Changing a nanobody against a copper-binding protein

The target is a copper-binding protein from Burkholderiales.

Target sequence: MFSFFIRGLAIALLTLSTAFAQTTPIKPAASAASAPTAIEWVNGEITKLDAPRSRITLKHERIASIKMDAMTMPFKVKDKALLDGRKVGEKVQFVVRMDGGDLFITQLRSMP

Starting nanobody, numbered sequentially along its chain: EVQLVESGGGLVQAGGSLRLSCVASGIAISKIALAWYRQPPGNERDWVATILRSGIYYADSVKGRFTVSRDNAKNTLYLQMNSLEPEDTATYYCWDLKRKIWGQGTLVTVSS

All structures and outcomes here come from computation, not from laboratory measurement.

What happens when the binder's Ile32 changes to Ser and Ala33 to Gly?

Result: The modelled interaction gets stronger, and this candidate becomes the parent for further changes. Gly33 only grazes target Met98 and Gly101, but binder Lys31 gains a backbone hydrogen bond with Gly101. The smaller residues may together let this loop settle against the target.

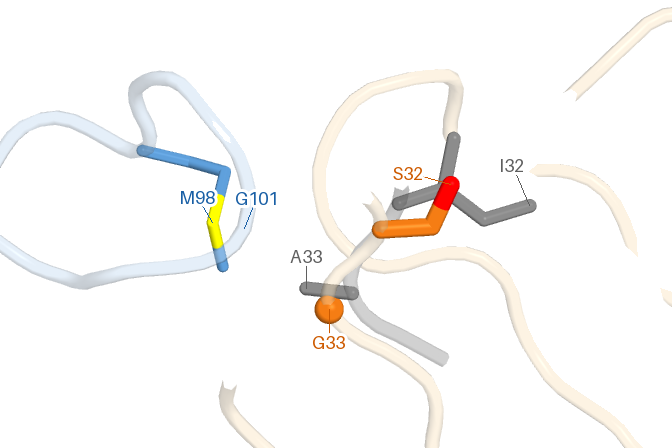
Ile32 to Ser and Ala33 to Gly near target Met98 and Gly101, with old side chains gray, new ones orange and target residues blue. Only one of the repeated predictions is pictured each time, with dashes for its possible hydrogen bonds; some don't hold up in repeat predictions, and the text doesn't count them.

What about Gly33 to Val with Lys98 to Val?

Result: The modelled interaction becomes much weaker. Val33 presses against target Met98 and Gly101, binder Val98 hardly reaches Met98, and Lys31 loses its backbone bond. Bulk at 33 may hold the backbones apart.

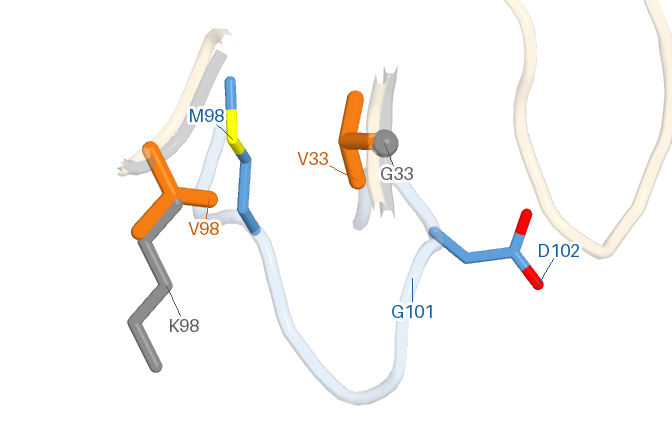
Gly33 to Val and Lys98 to Val near target Met98 and Gly101, with the parent overlaid on the new pose.

How do Ile56 to Thr and Lys98 to Glu fare?

Result: Predicted strength is about the same, so the parent stays. Position 56 makes no lasting contact either way. Glu98 still rests on target Met98, and its negative charge near target Asp99 may be offset by contacts gained elsewhere.

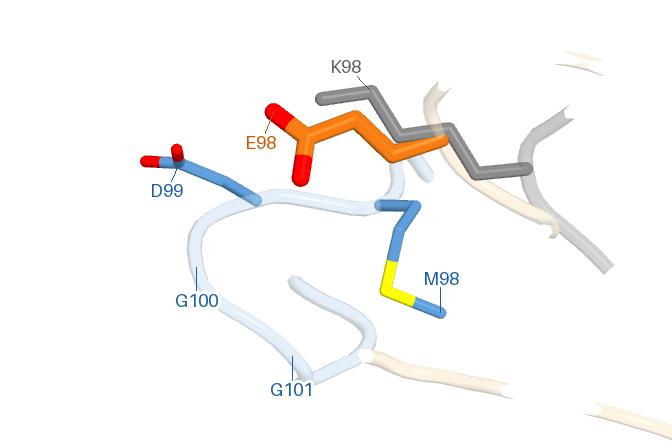
Lys98 to Glu beside target Met98 and Asp99.

Do Ile29 to Val and Arg53 to Lys make a difference?

Result: The modelled interaction hardly shifts, and neither change is kept. Position 29 does not engage the target. Lys53 loses arginine's hydrogen bond to target Gly100 but preserves the packing and backbone bond with Gly101.

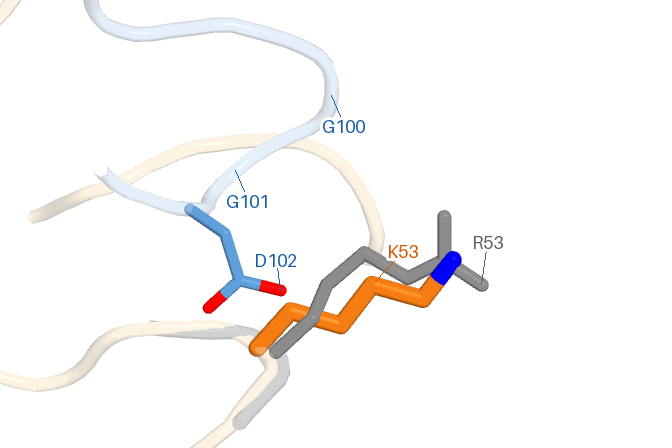
Arg53 to Lys beside target Gly100 and Gly101.

What follows from Gly33 to Ser and Leu52 to Met?

Result: The modelled interaction is far weaker. In the parent, Gly33 skims target Met98 and Gly101, and Leu52 lies against target Leu103. The candidate cannot be placed reliably, so its contacts offer no explanation.

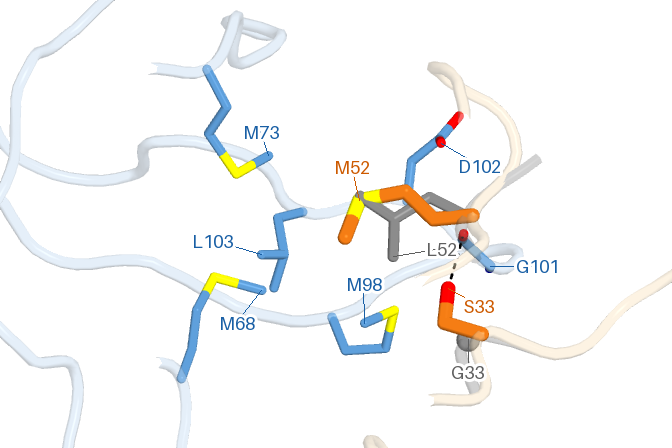
Gly33 to Ser and Leu52 to Met near target Met98, Gly101 and Leu103.

And if Leu52 to Met comes with Trp95 to Phe?

Result: The modelled interaction strengthens, giving a new parent. Flexible Met52 reaches target Met98 and Asp102 as well as Leu103. Phe95 gives up tryptophan's contacts with target Ile66 and Lys67, while binder Tyr37 gains packing against Ile66. Since Met52 is tolerated here, Ser33 probably caused the previous loss.

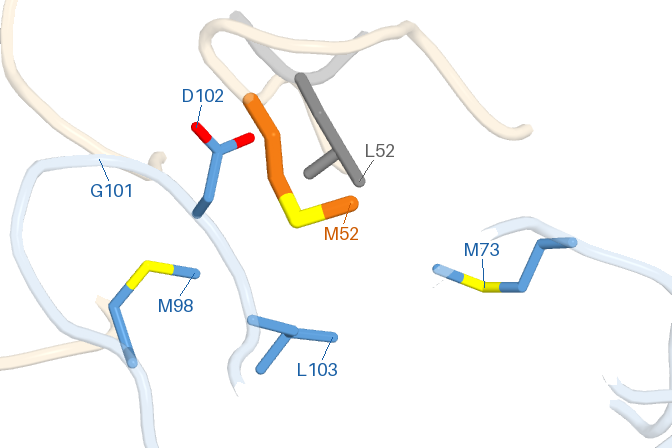
Leu52 to Met among target Met98, Asp102 and Leu103.

From this parent, what do Met52 to Leu and Phe95 to Met do?

Result: The modelled interaction grows stronger, and both changes carry forward. Leu52 meets only target Leu103 and Met95 has no stable target contact, so the contacts do not explain the gain. This candidate differs from the earlier Ser32 and Gly33 parent only by Trp95 to Met, which isolates that change as favorable.

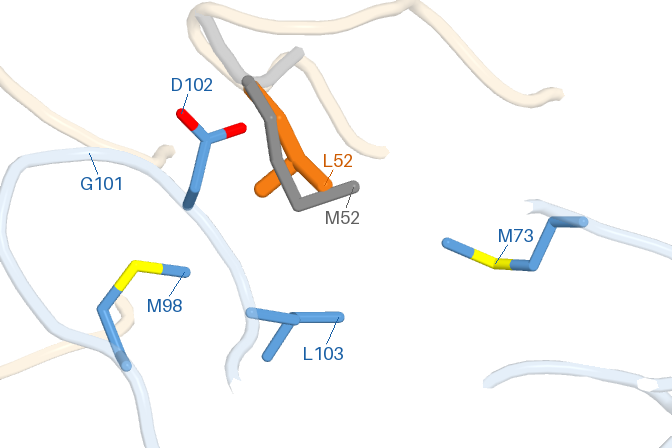
Met52 to Leu among target Met98, Asp102 and Leu103.

What comes of Ser32 to Thr and Thr50 to Asn?

Result: The modelled interaction weakens. Position 32 brushes target Gly101 as before, but Asn50 largely loses threonine's contact with target Met68. A polar amide may suit that nonpolar side chain less well.

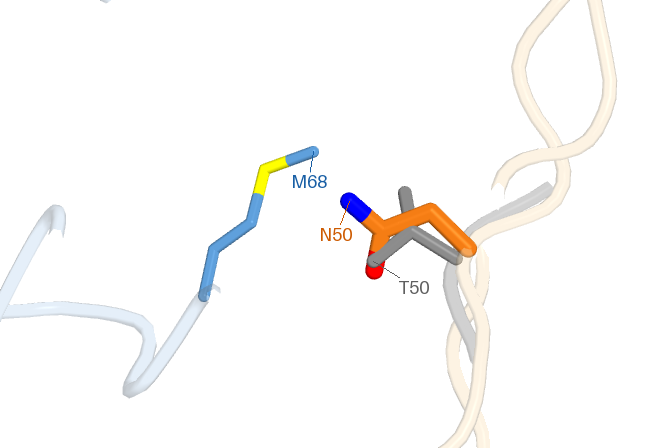
Thr50 to Asn beside target Met68.

How about Lys31 to Met with Leu52 to Phe?

Result: Predicted strength stays level, and the parent stands. Met31 makes a backbone bond with target Gly101, and the Phe52 ring spreads across target Met73, Met98, Asp102 and Leu103. Binder Thr50 comes away from target Met68, perhaps cancelling those gains.

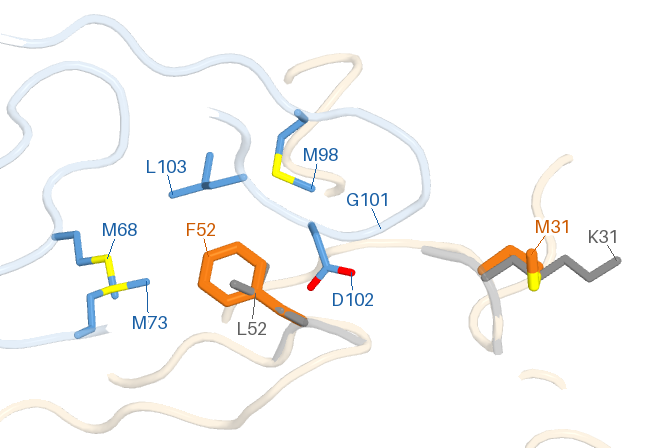
Lys31 to Met and Leu52 to Phe near target Met73, Gly101 and Leu103.

What if Arg53 changes to Lys and Tyr58 to Met?

Result: The modelled interaction is essentially unchanged, and so the parent is retained. Lys53 holds target Gly101 as arginine does, and neither residue at 58 makes a steady contact.

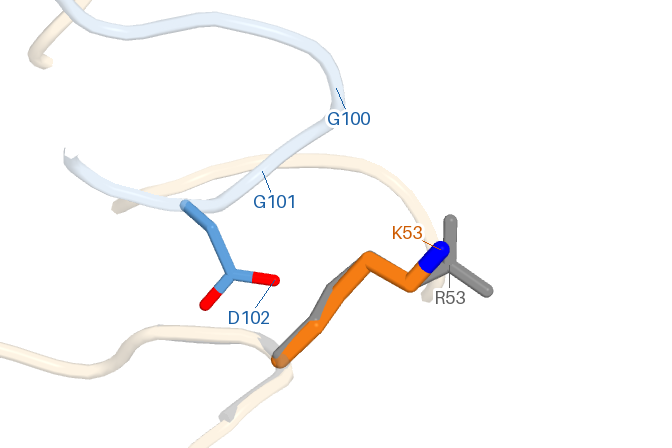
Arg53 to Lys near target Gly101, with the parent overlaid on the new pose.

Where do Ser54 to Tyr and Lys98 to Arg lead?

Result: Predicted strength roughly matches the parent's, and neither is adopted. Tyr54 trades serine's side-chain hydrogen bond with target Asp102 for packing against Met73, Pro74, Lys76 and Asp102 and bonds to the target backbone. Arg98 stays against target Met98. More contact need not mean a better prediction.

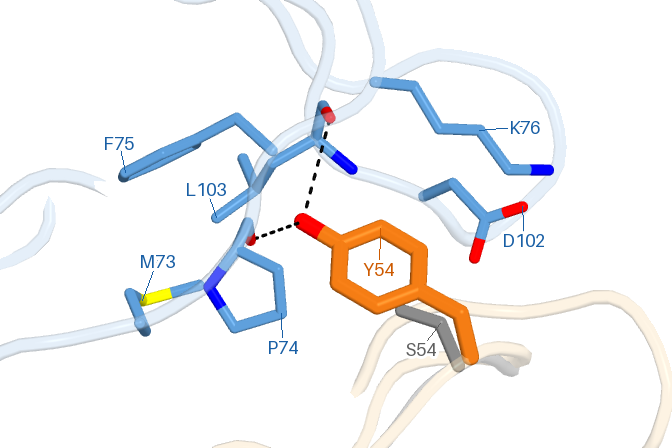
Ser54 to Tyr among target Met73, Pro74, Lys76 and Asp102.

What is the effect of Lys31 to Ser and Arg53 to Gly?

Result: The pair weakens the modelled interaction. Position 31 remains marginal. Gly53 keeps the backbone bond to target Gly101 and adds one to Asp102, but no longer packs against Gly101. That loss, or glycine's extra flexibility, may be the cost.

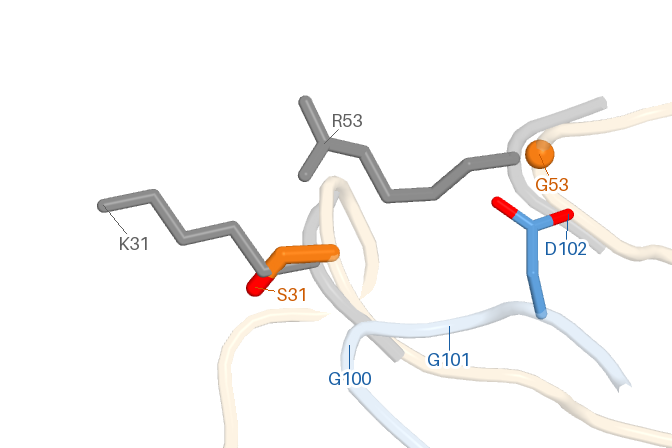
Lys31 to Ser and Arg53 to Gly near target Gly100, Gly101 and Asp102.

How does the binder take Leu52 to Ser and Tyr57 to Pro?

Result: The modelled interaction gets much weaker, with no dependable binding position. The side chains that covered target Leu103, Met71 and Met73 are gone, and proline may also distort the binder's backbone.

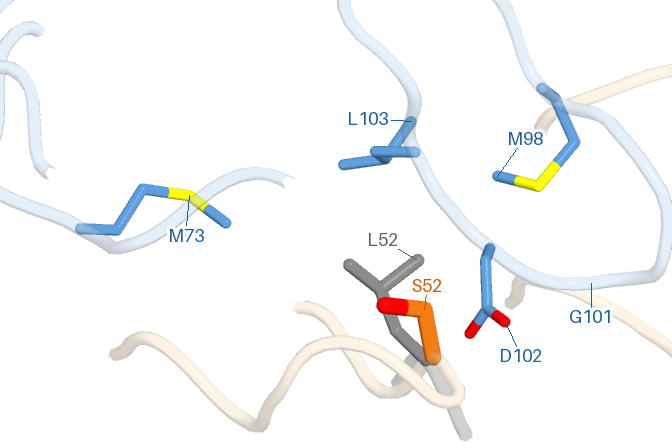
Leu52 to Ser near target Met73 and Leu103.

What about Leu52 to Tyr with Lys100 to Val?

Result: Predicted strength drops sharply, and the arrangement of the complex is uncertain. The parent's Lys100 only grazes target Ile66, so suspicion falls on Tyr52. Phenylalanine was tolerated there, and the added hydroxyl may sit poorly near nonpolar target Leu103.

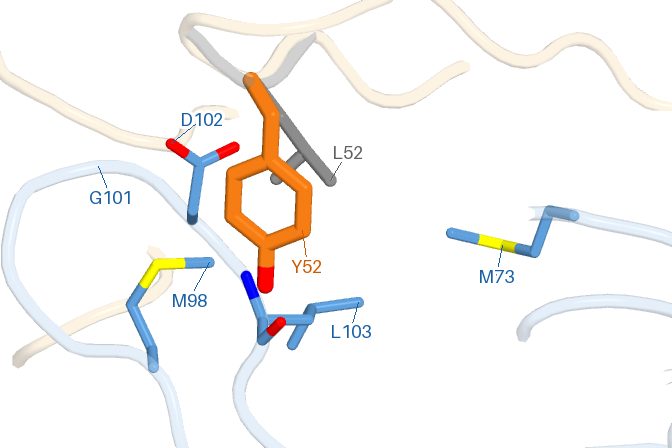
Leu52 to Tyr near target Met98 and Leu103, overlaid on the parent's pose.

Do Tyr58 to Trp and Lys98 to Asn shift the balance?

Result: The modelled interaction holds about steady, leaving the parent in place. Trp58 brushes target Met71. Asn98 keeps contact with target Met98 and hydrogen-bonds to the backbone of target Gly100, without evident benefit.

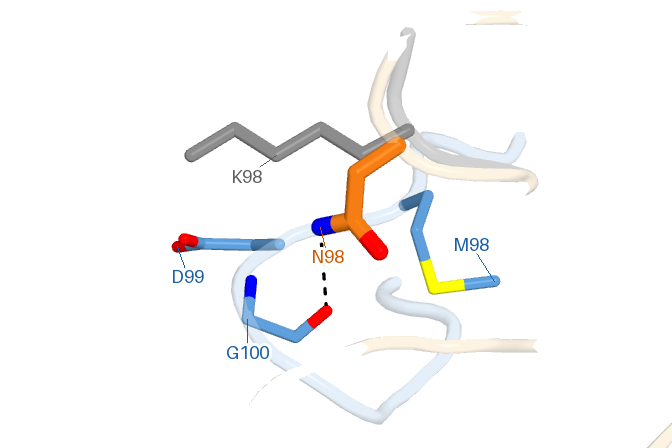
Lys98 to Asn beside target Met98 and Gly100.

What happens with Leu52 to Val and Tyr57 to Asp?

Result: A far weaker modelled interaction follows, and no trustworthy pose emerges. Valine may be too short to reach target Leu103, and charged aspartate is probably a poor substitute for a ring lying on target Met71 and Met73.

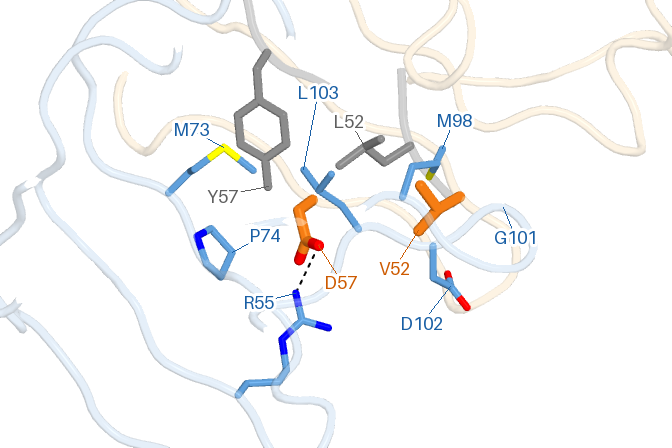
Leu52 to Val and Tyr57 to Asp near target Met73, Pro74 and Leu103.

And Thr50 to Met together with Leu52 to Tyr?

Result: The modelled interaction weakens greatly, leaving the binder's placement unclear. Larger side chains may crowd target Met68 and Leu103. Tyr52 has now fared badly twice, though never as a lone change.

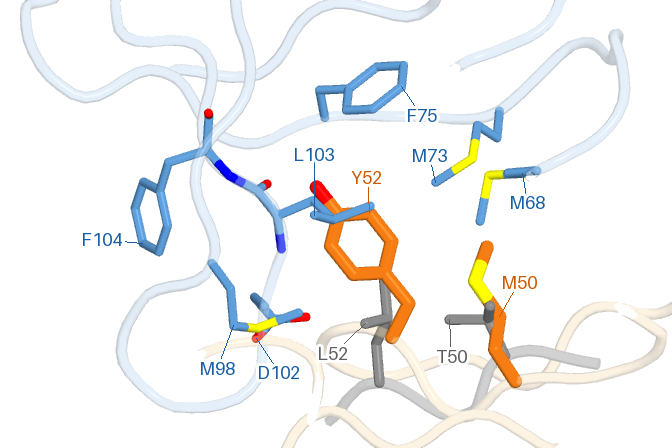
Thr50 to Met and Leu52 to Tyr near target Met68 and Leu103, overlaid on the parent's pose.

What do Gly33 to Phe and Tyr57 to Phe bring?

Result: The modelled interaction is much weaker. Phe57 keeps target Met71 and Met73 and adds Pro74, so Phe33 is the likelier cause. Its ring lies on target Met98 and Gly101, while binder Lys98 loses its hold on Met98.

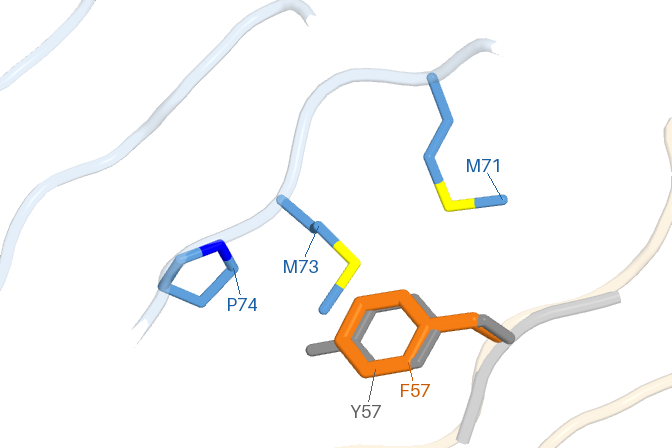
Tyr57 to Phe beside target Met71, Met73 and Pro74.

The best design overall carries Ile32 to Ser, Ala33 to Gly and Trp95 to Met. Its interface is confidently predicted, and its modelled interaction is much stronger than the starting nanobody's.

Final sequence: EVQLVESGGGLVQAGGSLRLSCVASGIAISKSGLAWYRQPPGNERDWVATILRSGIYYADSVKGRFTVSRDNAKNTLYLQMNSLEPEDTATYYCMDLKRKIWGQGTLVTVSS

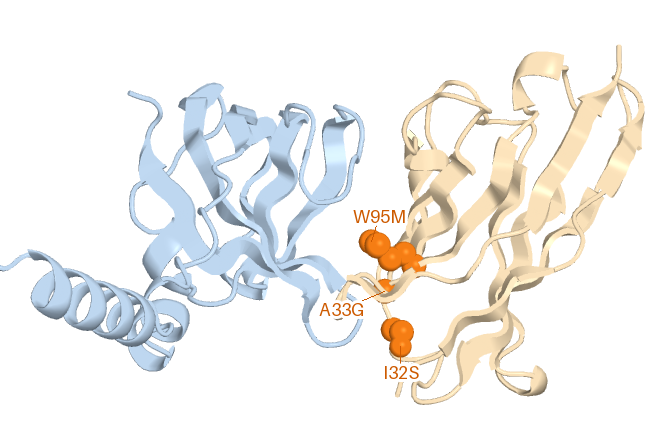
The final complex, with the target pale blue, the binder pale orange and side chains that differ from the start as orange spheres.

What, then, does this target want? The predictions favor aromatic and nonpolar contact with its methionine-rich surface. Binder Tyr37 covers target Ile66 and Lys67, Trp47 spans target Lys67, Met68, Asp69 and Met71, and Leu97 meets target Ile66 and Met98, though none of these was varied. The predictions also favor compact Thr50 against target Met68, a sizeable hydrophobic residue at 52 (Leu, Met or Phe) against target Leu103, and an aromatic ring at 57 over target Met71 and Met73.

At the target's Gly101 and Asp102, they favor glycine at binder position 33 alongside Ser32, a long Arg or Lys at 53, and hydrogen-bonding Ser or Tyr at 54. Methionine is preferred to tryptophan at 95, while 58 and 98 accept several side chains. The choices to avoid, each inferred from paired changes, are Ser, Val or Phe at 33, Asn or Met at 50, Ser, Val or Tyr at 52, Gly at 53, and Pro or Asp at 57.